# Minibinder variants against Modifier of suppressor tRNAs

The target is the protein Modifier of suppressor tRNAs, or possibly one domain of it.

Target sequence: MTEKELEKYFNINVFDGFDDIEDVERYYEVELDKDNIVILSATYDCAYYEGESHVYFYDMKTSLFYEVHAYHCSCYGLEGQWEPEEIGDLSFTVAYLNRRGASTILK

The binder is a helical miniprotein of 86 residues.

Starting sequence: ENVKERMKRFFEKNGVKVDLSEEELEEIAKGEKPSESIVEKAERMFKEAGLSIEEILEALKEEHKEDPEVSKVLHILVANIILANQ

The predicted pose of the binder on its target:
Amino acid sequence: MTEKELEKYFNINVFDGFDDIEDVERYYEVELDKDNIVILSATYDCAYYEGESHVYFYDMKTSLFYEVHAYHCSCYGLEGQWEPEEIGDLSFTVAYLNRRGASTILK
Amino acid sequence: ENVKERMKRFFEKNGVKVDLSEEELEEIAKGEKPSESIVEKAERMFKEAGLSIEEILEALKEEHKEDPEVSKVLHILVANIILANQ
């Protein structure tokens, strides 16, 4: 799916706690294939001594959706926590997000 | 054999009685977002076959192993059924 096709189902490029995809790369200390990865939503909530991050993305090379969930305490960050887990194809992902009440990601 | 005919075979082997015209089936086969009318008919077809969304998703997972093209267009259809019931 292209970005234009994805926009029919999802709000895309939603960043909260990150400025953009380069900021995601910086915090997680990874290099992402930006030509083939489309961020749906990337959040990072850091308060007091803890941080929590959720990233949802689509990979054009695999035609699958993925999620990353990370948490850290005050002495650490998101580095080393880029461990994408496959959600599935479009209908699996819509079903998954719908069950979680993630309406801000779905259109 | 074209995508439309392969979709009919998918429906048949999963016990789904097709209630879509040839034109409506061609519309699904394009892989674009289907019309609301097509989505309503397809949902009714699956319901009458006694298939839950979970069972449909499992059937699509198996179809992907044999026919990724048919699997792709049906994932789009099923995603729109789920969204319509949101």

The site considered here includes the target's helical residues Lys8, Tyr9, Leu90, Ser91, Phe92, Val94, Ala95, Asn98 and Arg99, its strand residue Leu64, and its loop residues Asp89, Leu106 and Lys107.

Every structure and outcome below comes from computation, not from measurement. Each design makes changes to the parent, the best binder so far, and is compared with it.

## H75S + V78K

Problem: The starting binder has no reliable placement on the target, so its contacts are unknown. What happens when His75 and Val78, in its fifth helix, become serine and lysine?

Solution: The design scores below the parent. Its placement is also uncertain, so contacts cannot explain the decline.

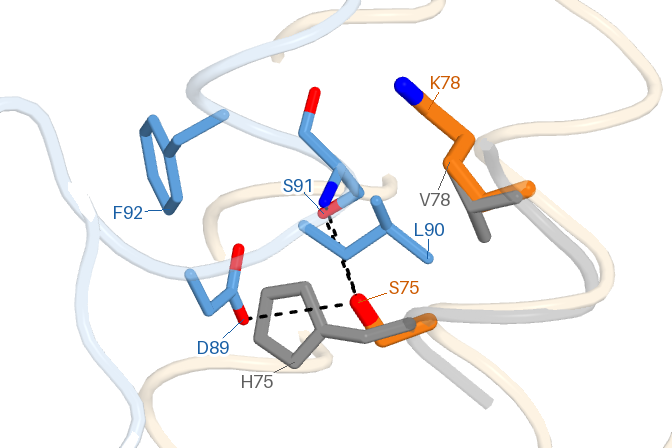
H75S + V78K, with old side chains in gray, new ones in orange, and target Asp89, Leu90, Ser91 and Phe92 in blue. Dashes in these pictures mark polar contacts in a single prediction; the text goes by what most predictions agree on, which may be fewer bonds.

## A79I

Problem: Binder Ala79, also in helix 5, has no known partner. How does a larger, branched isoleucine fare there?

Solution: The change is computed to be unfavorable. No dependable complex emerges to show why.

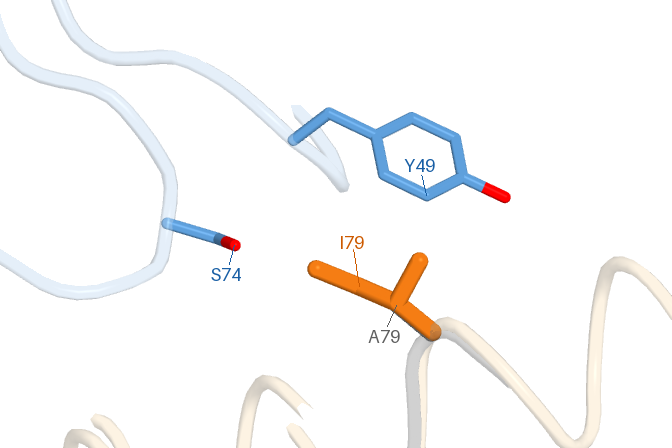
A79I with target Tyr49 and Ser74, the parent overlaid on the new pose.

## L83D

Problem: Binder Leu83 is a hydrophobic helix 5 residue with unassigned contacts. What does a charged aspartate do in its place?

Solution: Predicted affinity falls. The docking stays unresolved, so blaming the lost hydrophobic surface is only a guess.

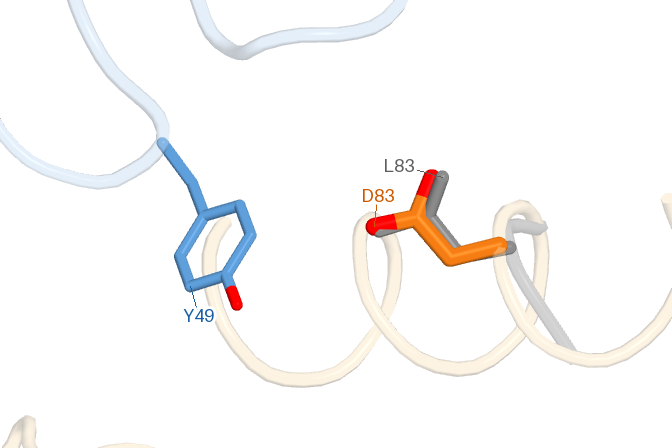
L83D with target Tyr49, the parent overlaid on the new pose.

## L57R + H75R

Problem: Neither Leu57 in binder helix 4 nor His75 has established contacts. What if both become arginine?

Solution: The pair scores below the parent. Added positive charge or bulk may be unwelcome, but the model is too uncertain to tell.

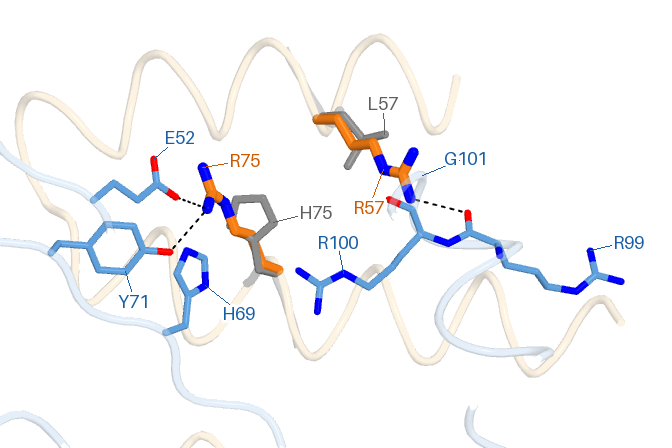
L57R + H75R with target Glu52, His69, Tyr71 and Arg99, the parent overlaid on the new pose.

## K61L + A79N

Problem: Leucine removes the charge of Lys61 in binder helix 4, while asparagine makes position 79 polar. With neither old residue's contacts known, which way does the prediction move?

Solution: The combination is computed to be unfavorable. The binder still lacks a settled position, leaving the cause open.

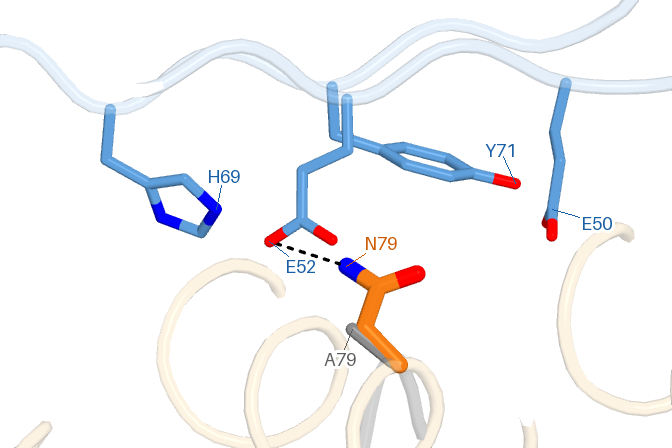
A79N with target Glu50, Glu52, His69 and Tyr71, the parent overlaid on the new pose.

## K33Y

Problem: Lys33 lies in a binder loop, with no reliably modelled partner. Does an aromatic tyrosine make a difference?

Solution: The design scores about level with the parent, and its placement remains doubtful. The starting sequence stays the parent.

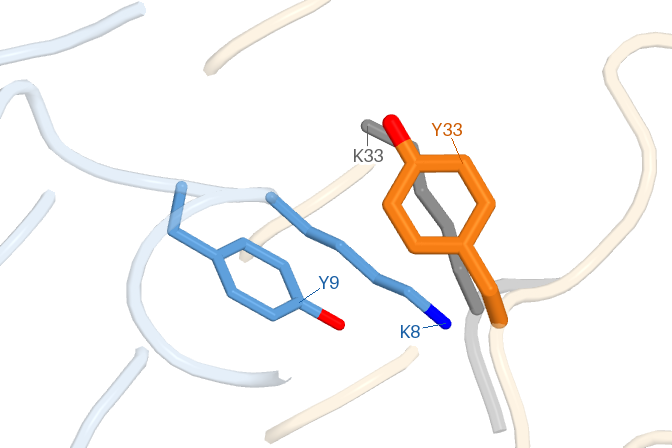
K33Y with target Lys8 and Tyr9.

## E54D + H75D

Problem: Aspartate shortens Glu54 in binder helix 4 and replaces the ring of His75 in helix 5. Neither old residue has defined contacts. What follows?

Solution: Predicted affinity rises sharply, and this design becomes the parent. The binder now takes a definite position, with Asp54 forming a salt bridge to target Arg99. Binder Asp75 rests against target Asp89, Leu90 and Ser91, hydrogen bonding to the backbone of the latter two and to the Ser91 side chain.

Aspartate is well suited to capping the exposed backbone amides at the start of a helix, which may outweigh repulsion from target Asp89. The two changes arrive together, so neither can take sole credit.

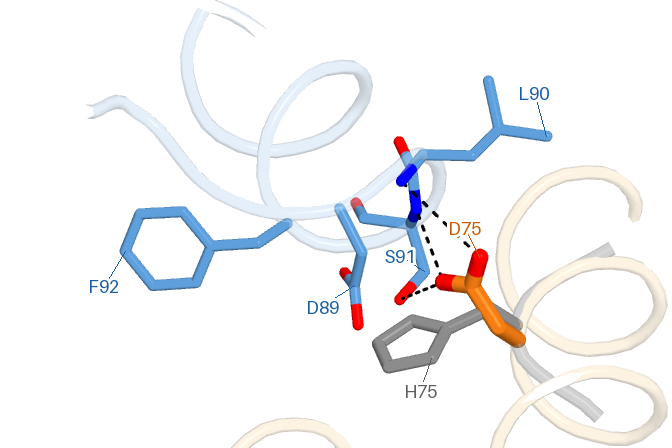
H75D with target Asp89, Leu90, Ser91 and Phe92.

## D54Y + Q86N

Problem: Binder Asp54 pairs with target Arg99, and the binder's last residue, Gln86, hydrogen bonds to the backbone of target Lys107. How do tyrosine and asparagine compare?

Solution: The design scores far below the parent and can no longer be placed reliably. Tyrosine cannot form the salt bridge, and the shorter asparagine may not reach the backbone. Either could contribute.

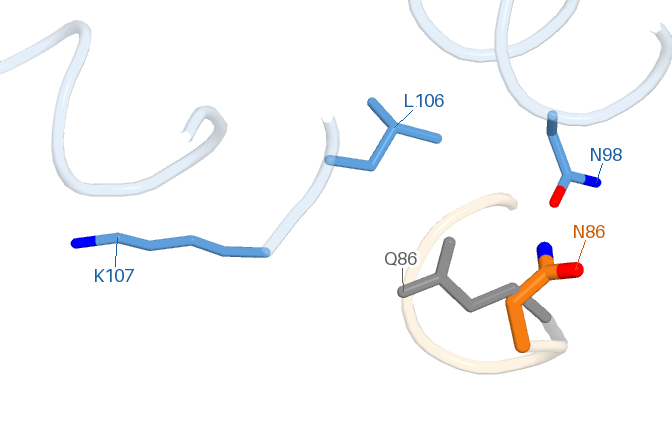
Q86N with target Asn98, Leu106 and Lys107, the variant overlaid on the parent's pose.

## K33L + N80R

Problem: Binder Lys33 grazes target Lys8 and Tyr9, while Asn80 in binder helix 5 hydrogen bonds to that tyrosine. What comes of leucine at 33 and arginine at 80?

Solution: Predicted affinity is essentially unchanged, and the parent stays. Leu33 remains peripheral. Arg80 lies against target Tyr9, as binder Ala79 now does, so new packing may offset the lost hydrogen bond.

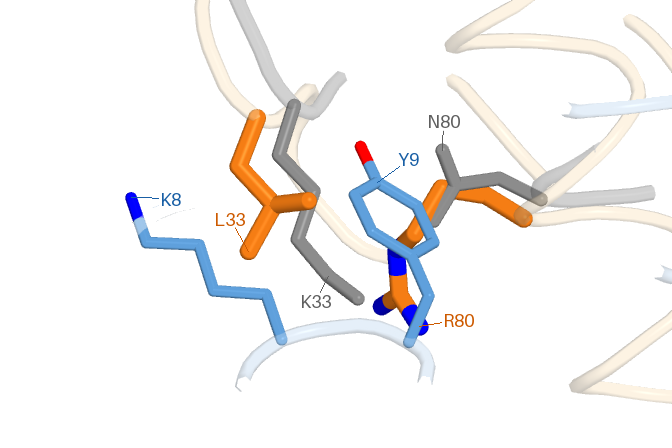
K33L + N80R with target Lys8 and Tyr9.

## K33P

Problem: What if rigid proline replaces Lys33, the binder loop residue that skims target Lys8 and Tyr9?

Solution: The change is computed to be neutral and is not kept. Pro33 sits against target Lys8, but this edge of the interface appears to contribute little.

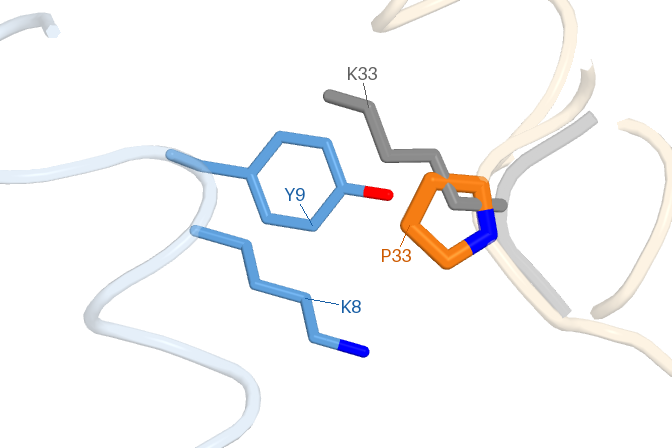
K33P with target Lys8 and Tyr9.

## L57V

Problem: Binder Leu57 nestles against target Ser91 and Phe92. What is the effect of valine, also hydrophobic but one carbon smaller?

Solution: Predicted affinity falls steeply. Val57 meets target Asn98 instead, and binder Asp75 loses its packing with target Asp89. Leucine's reach probably helps seat helix 4, and valine's branching near the backbone may also suit a helix less well.

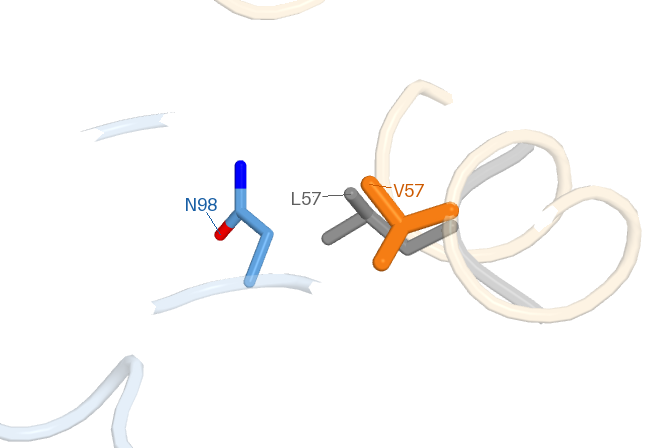
L57V with target Asn98, the parent overlaid on the new pose.

## D75T + V78N

Problem: Binder Asp75 hydrogen bonds to target Leu90 and Ser91, and binder Val78 leans on that same serine. How do threonine at 75 and asparagine at 78 fare?

Solution: The design scores below the parent. Thr75 still touches target Asp89, Leu90 and Ser91, and Asn78 still meets the serine, but the hydrogen bonds from position 75 are gone. Their loss plausibly costs more than removing the charge repulsion gains, though Asn78 may share the blame.

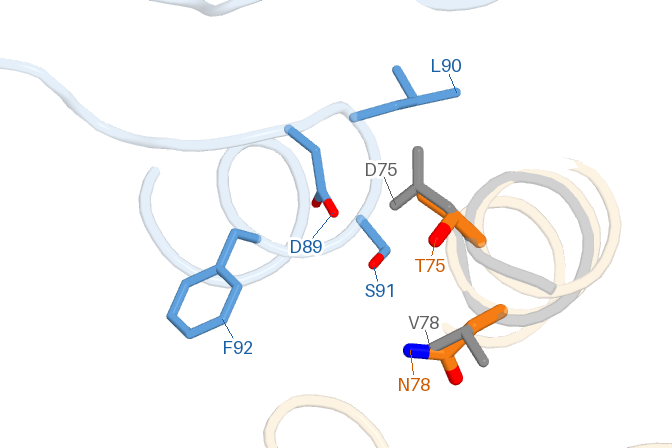
D75T + V78N with target Asp89, Leu90, Ser91 and Phe92.

## H64K

Problem: His64 in binder helix 4 makes no consistent contact with the target. What does a flexible, positively charged lysine do there?

Solution: The change is computed to be favorable and joins E54D + H75D in the parent. Lys64 lies against target Asp89 and forms a salt bridge with it. Binder Asp75 stops packing against that acid but stays nearby. The lysine likely helps by adding an ion pair and easing the repulsion between the two aspartates.

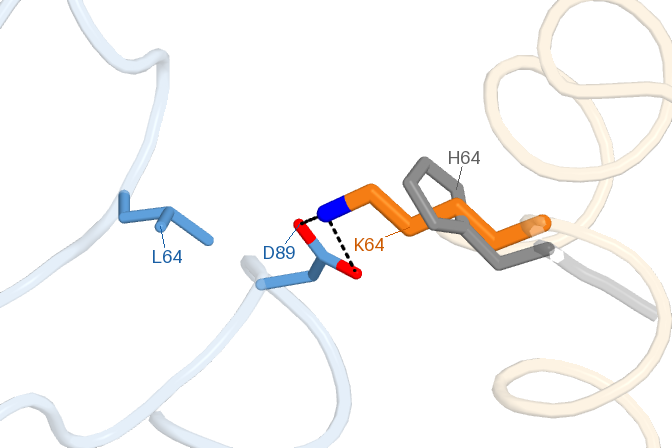
H64K in the binder, with the target's own Leu64 and Asp89.

## K33I + L60F

Problem: Binder Lys33 brushes target Lys8 and Tyr9, and Leu60 in binder helix 4 only just reaches target Ser91. What happens with isoleucine and phenylalanine, respectively?

Solution: Predicted affinity falls. Ile33 rests on target Lys8, while Phe60 makes only the same faint contact as leucine. The contacts offer no clear cause. Since position 33 tolerates other residues, a poor fit of the ring at 60 is the likelier explanation.

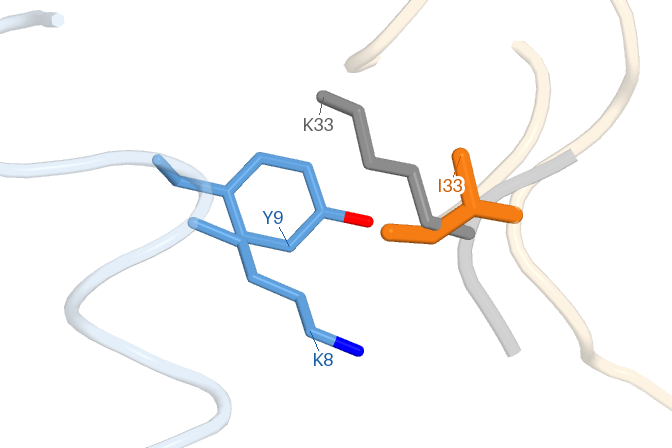
K33I with target Lys8 and Tyr9.

## D75S + A79L

Problem: Binder Asp75 hydrogen bonds to target Leu90 and Ser91, and binder Ala79, one turn along, fits against both. What if they become serine and leucine?

Solution: The pair is computed to be strongly unfavorable, and the docking becomes uncertain. Serine probably cannot reproduce the carboxylate's hydrogen bonds, and leucine may crowd a space that suits a methyl group.

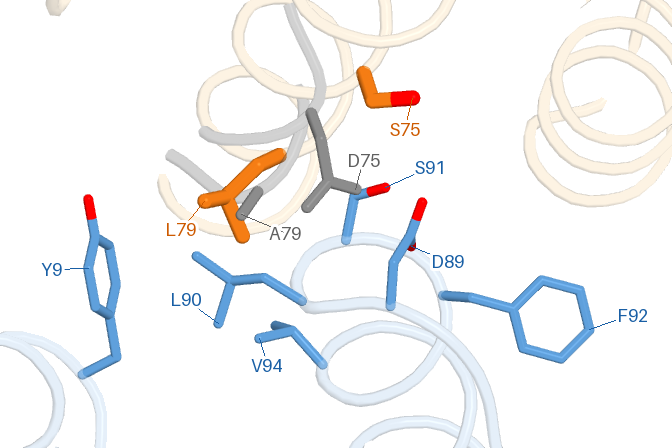
D75S + A79L with target Tyr9, Asp89, Leu90, Ser91, Phe92 and Val94.

## L60V + K64L

Problem: Binder Leu60 lightly contacts target Ser91, and binder Lys64 pairs with target Asp89. How does the design respond to valine at 60 and leucine at 64?

Solution: It scores far below the parent and docks differently. Val60 has no lasting contact, and binder Leu64 merely grazes target Arg99. Losing the salt bridge likely matters, although an earlier parent docks without it, so the smaller residue at 60 may contribute too.

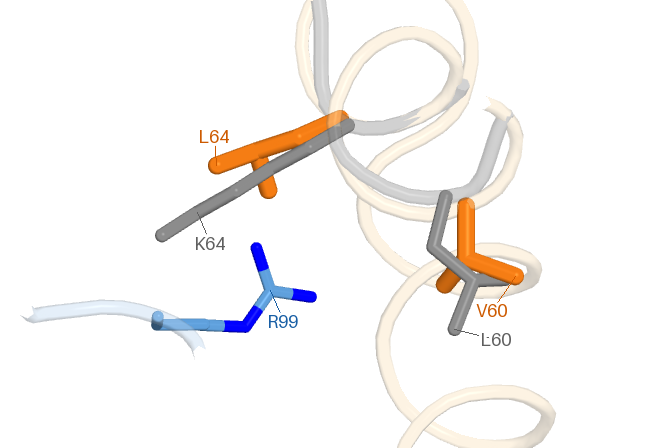
L60V + K64L with target Arg99, the parent overlaid on the new pose.

## V70A + D75M

Problem: In binder helix 5, Val70 has no regular target partner, while Asp75 hydrogen bonds to target Leu90 and Ser91. What do alanine at 70 and methionine at 75 bring?

Solution: Predicted affinity falls a long way, and no trustworthy placement remains. Methionine is a poor hydrogen bond acceptor, which may explain this, though Ala70 could also loosen the binder's own fold.

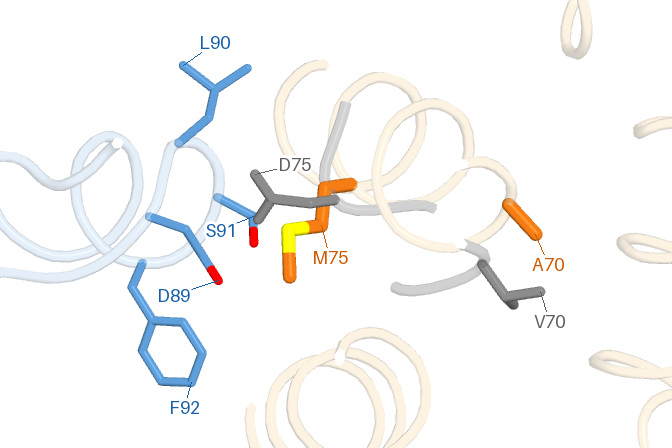
V70A + D75M with target Asp89, Leu90, Ser91 and Phe92.

## Q86L

Problem: Binder Gln86 hydrogen bonds to the backbone of target Lys107. What results from ending the chain with leucine instead?

Solution: The design scores about the same as the parent, which is retained. Leu86 settles against target Asn98, and binder Ile82 gains contact with target Ser91. This packing may compensate for the missing hydrogen bond.

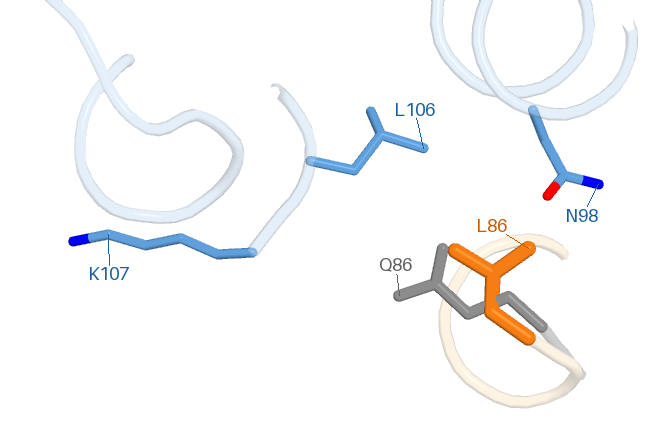
Q86L with target Asn98, Leu106 and Lys107.

## E54D + H64K + H75D: the final design

The best design carries these three changes. It scores far above the start and has a confidently predicted interface.

Final sequence: ENVKERMKRFFEKNGVKVDLSEEELEEIAKGEKPSESIVEKAERMFKEAGLSIDEILEALKEEKKEDPEVSKVLDILVANIILANQ

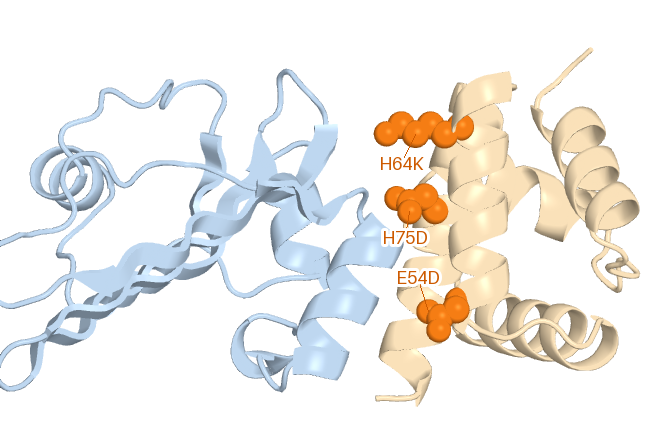
The final complex, with the target in pale blue, the binder in pale orange, and the side chains of E54D + H64K + H75D as orange spheres.

## What this target wants from a binder

The predictions favor a binder whose helices 4 and 5 embrace the target stretch from Asp89 to Arg99. At binder position 75 they favor aspartate, hydrogen bonded to target Leu90 and Ser91. Designs replacing it with threonine, serine or methionine all score lower, although each carries a second change. On helix 4 they favor complementary charges, with Asp54 facing target Arg99 and Lys64 facing target Asp89. Between them, Leu57 has the reach to meet target Ser91 and Phe92. Leu57 and Lys64 are each supported by a single-change comparison.

Helix 5 supplies further nonpolar contact in the model. Val78 meets target Ser91, Ala79 meets target Leu90 and Ser91, Ile82 covers target Val94 and Ala95, and Leu83 lies among target Tyr9, Val94 and Leu106.

The predictions disfavor shortening binder Leu57 to valine, enlarging Ala79 or putting an acid at 83. Paired changes also suggest caution with polar residues at 78 and with replacing Leu60. Binder positions 33, 80 and 86 appear more forgiving, accepting quite different side chains with little change in predicted affinity.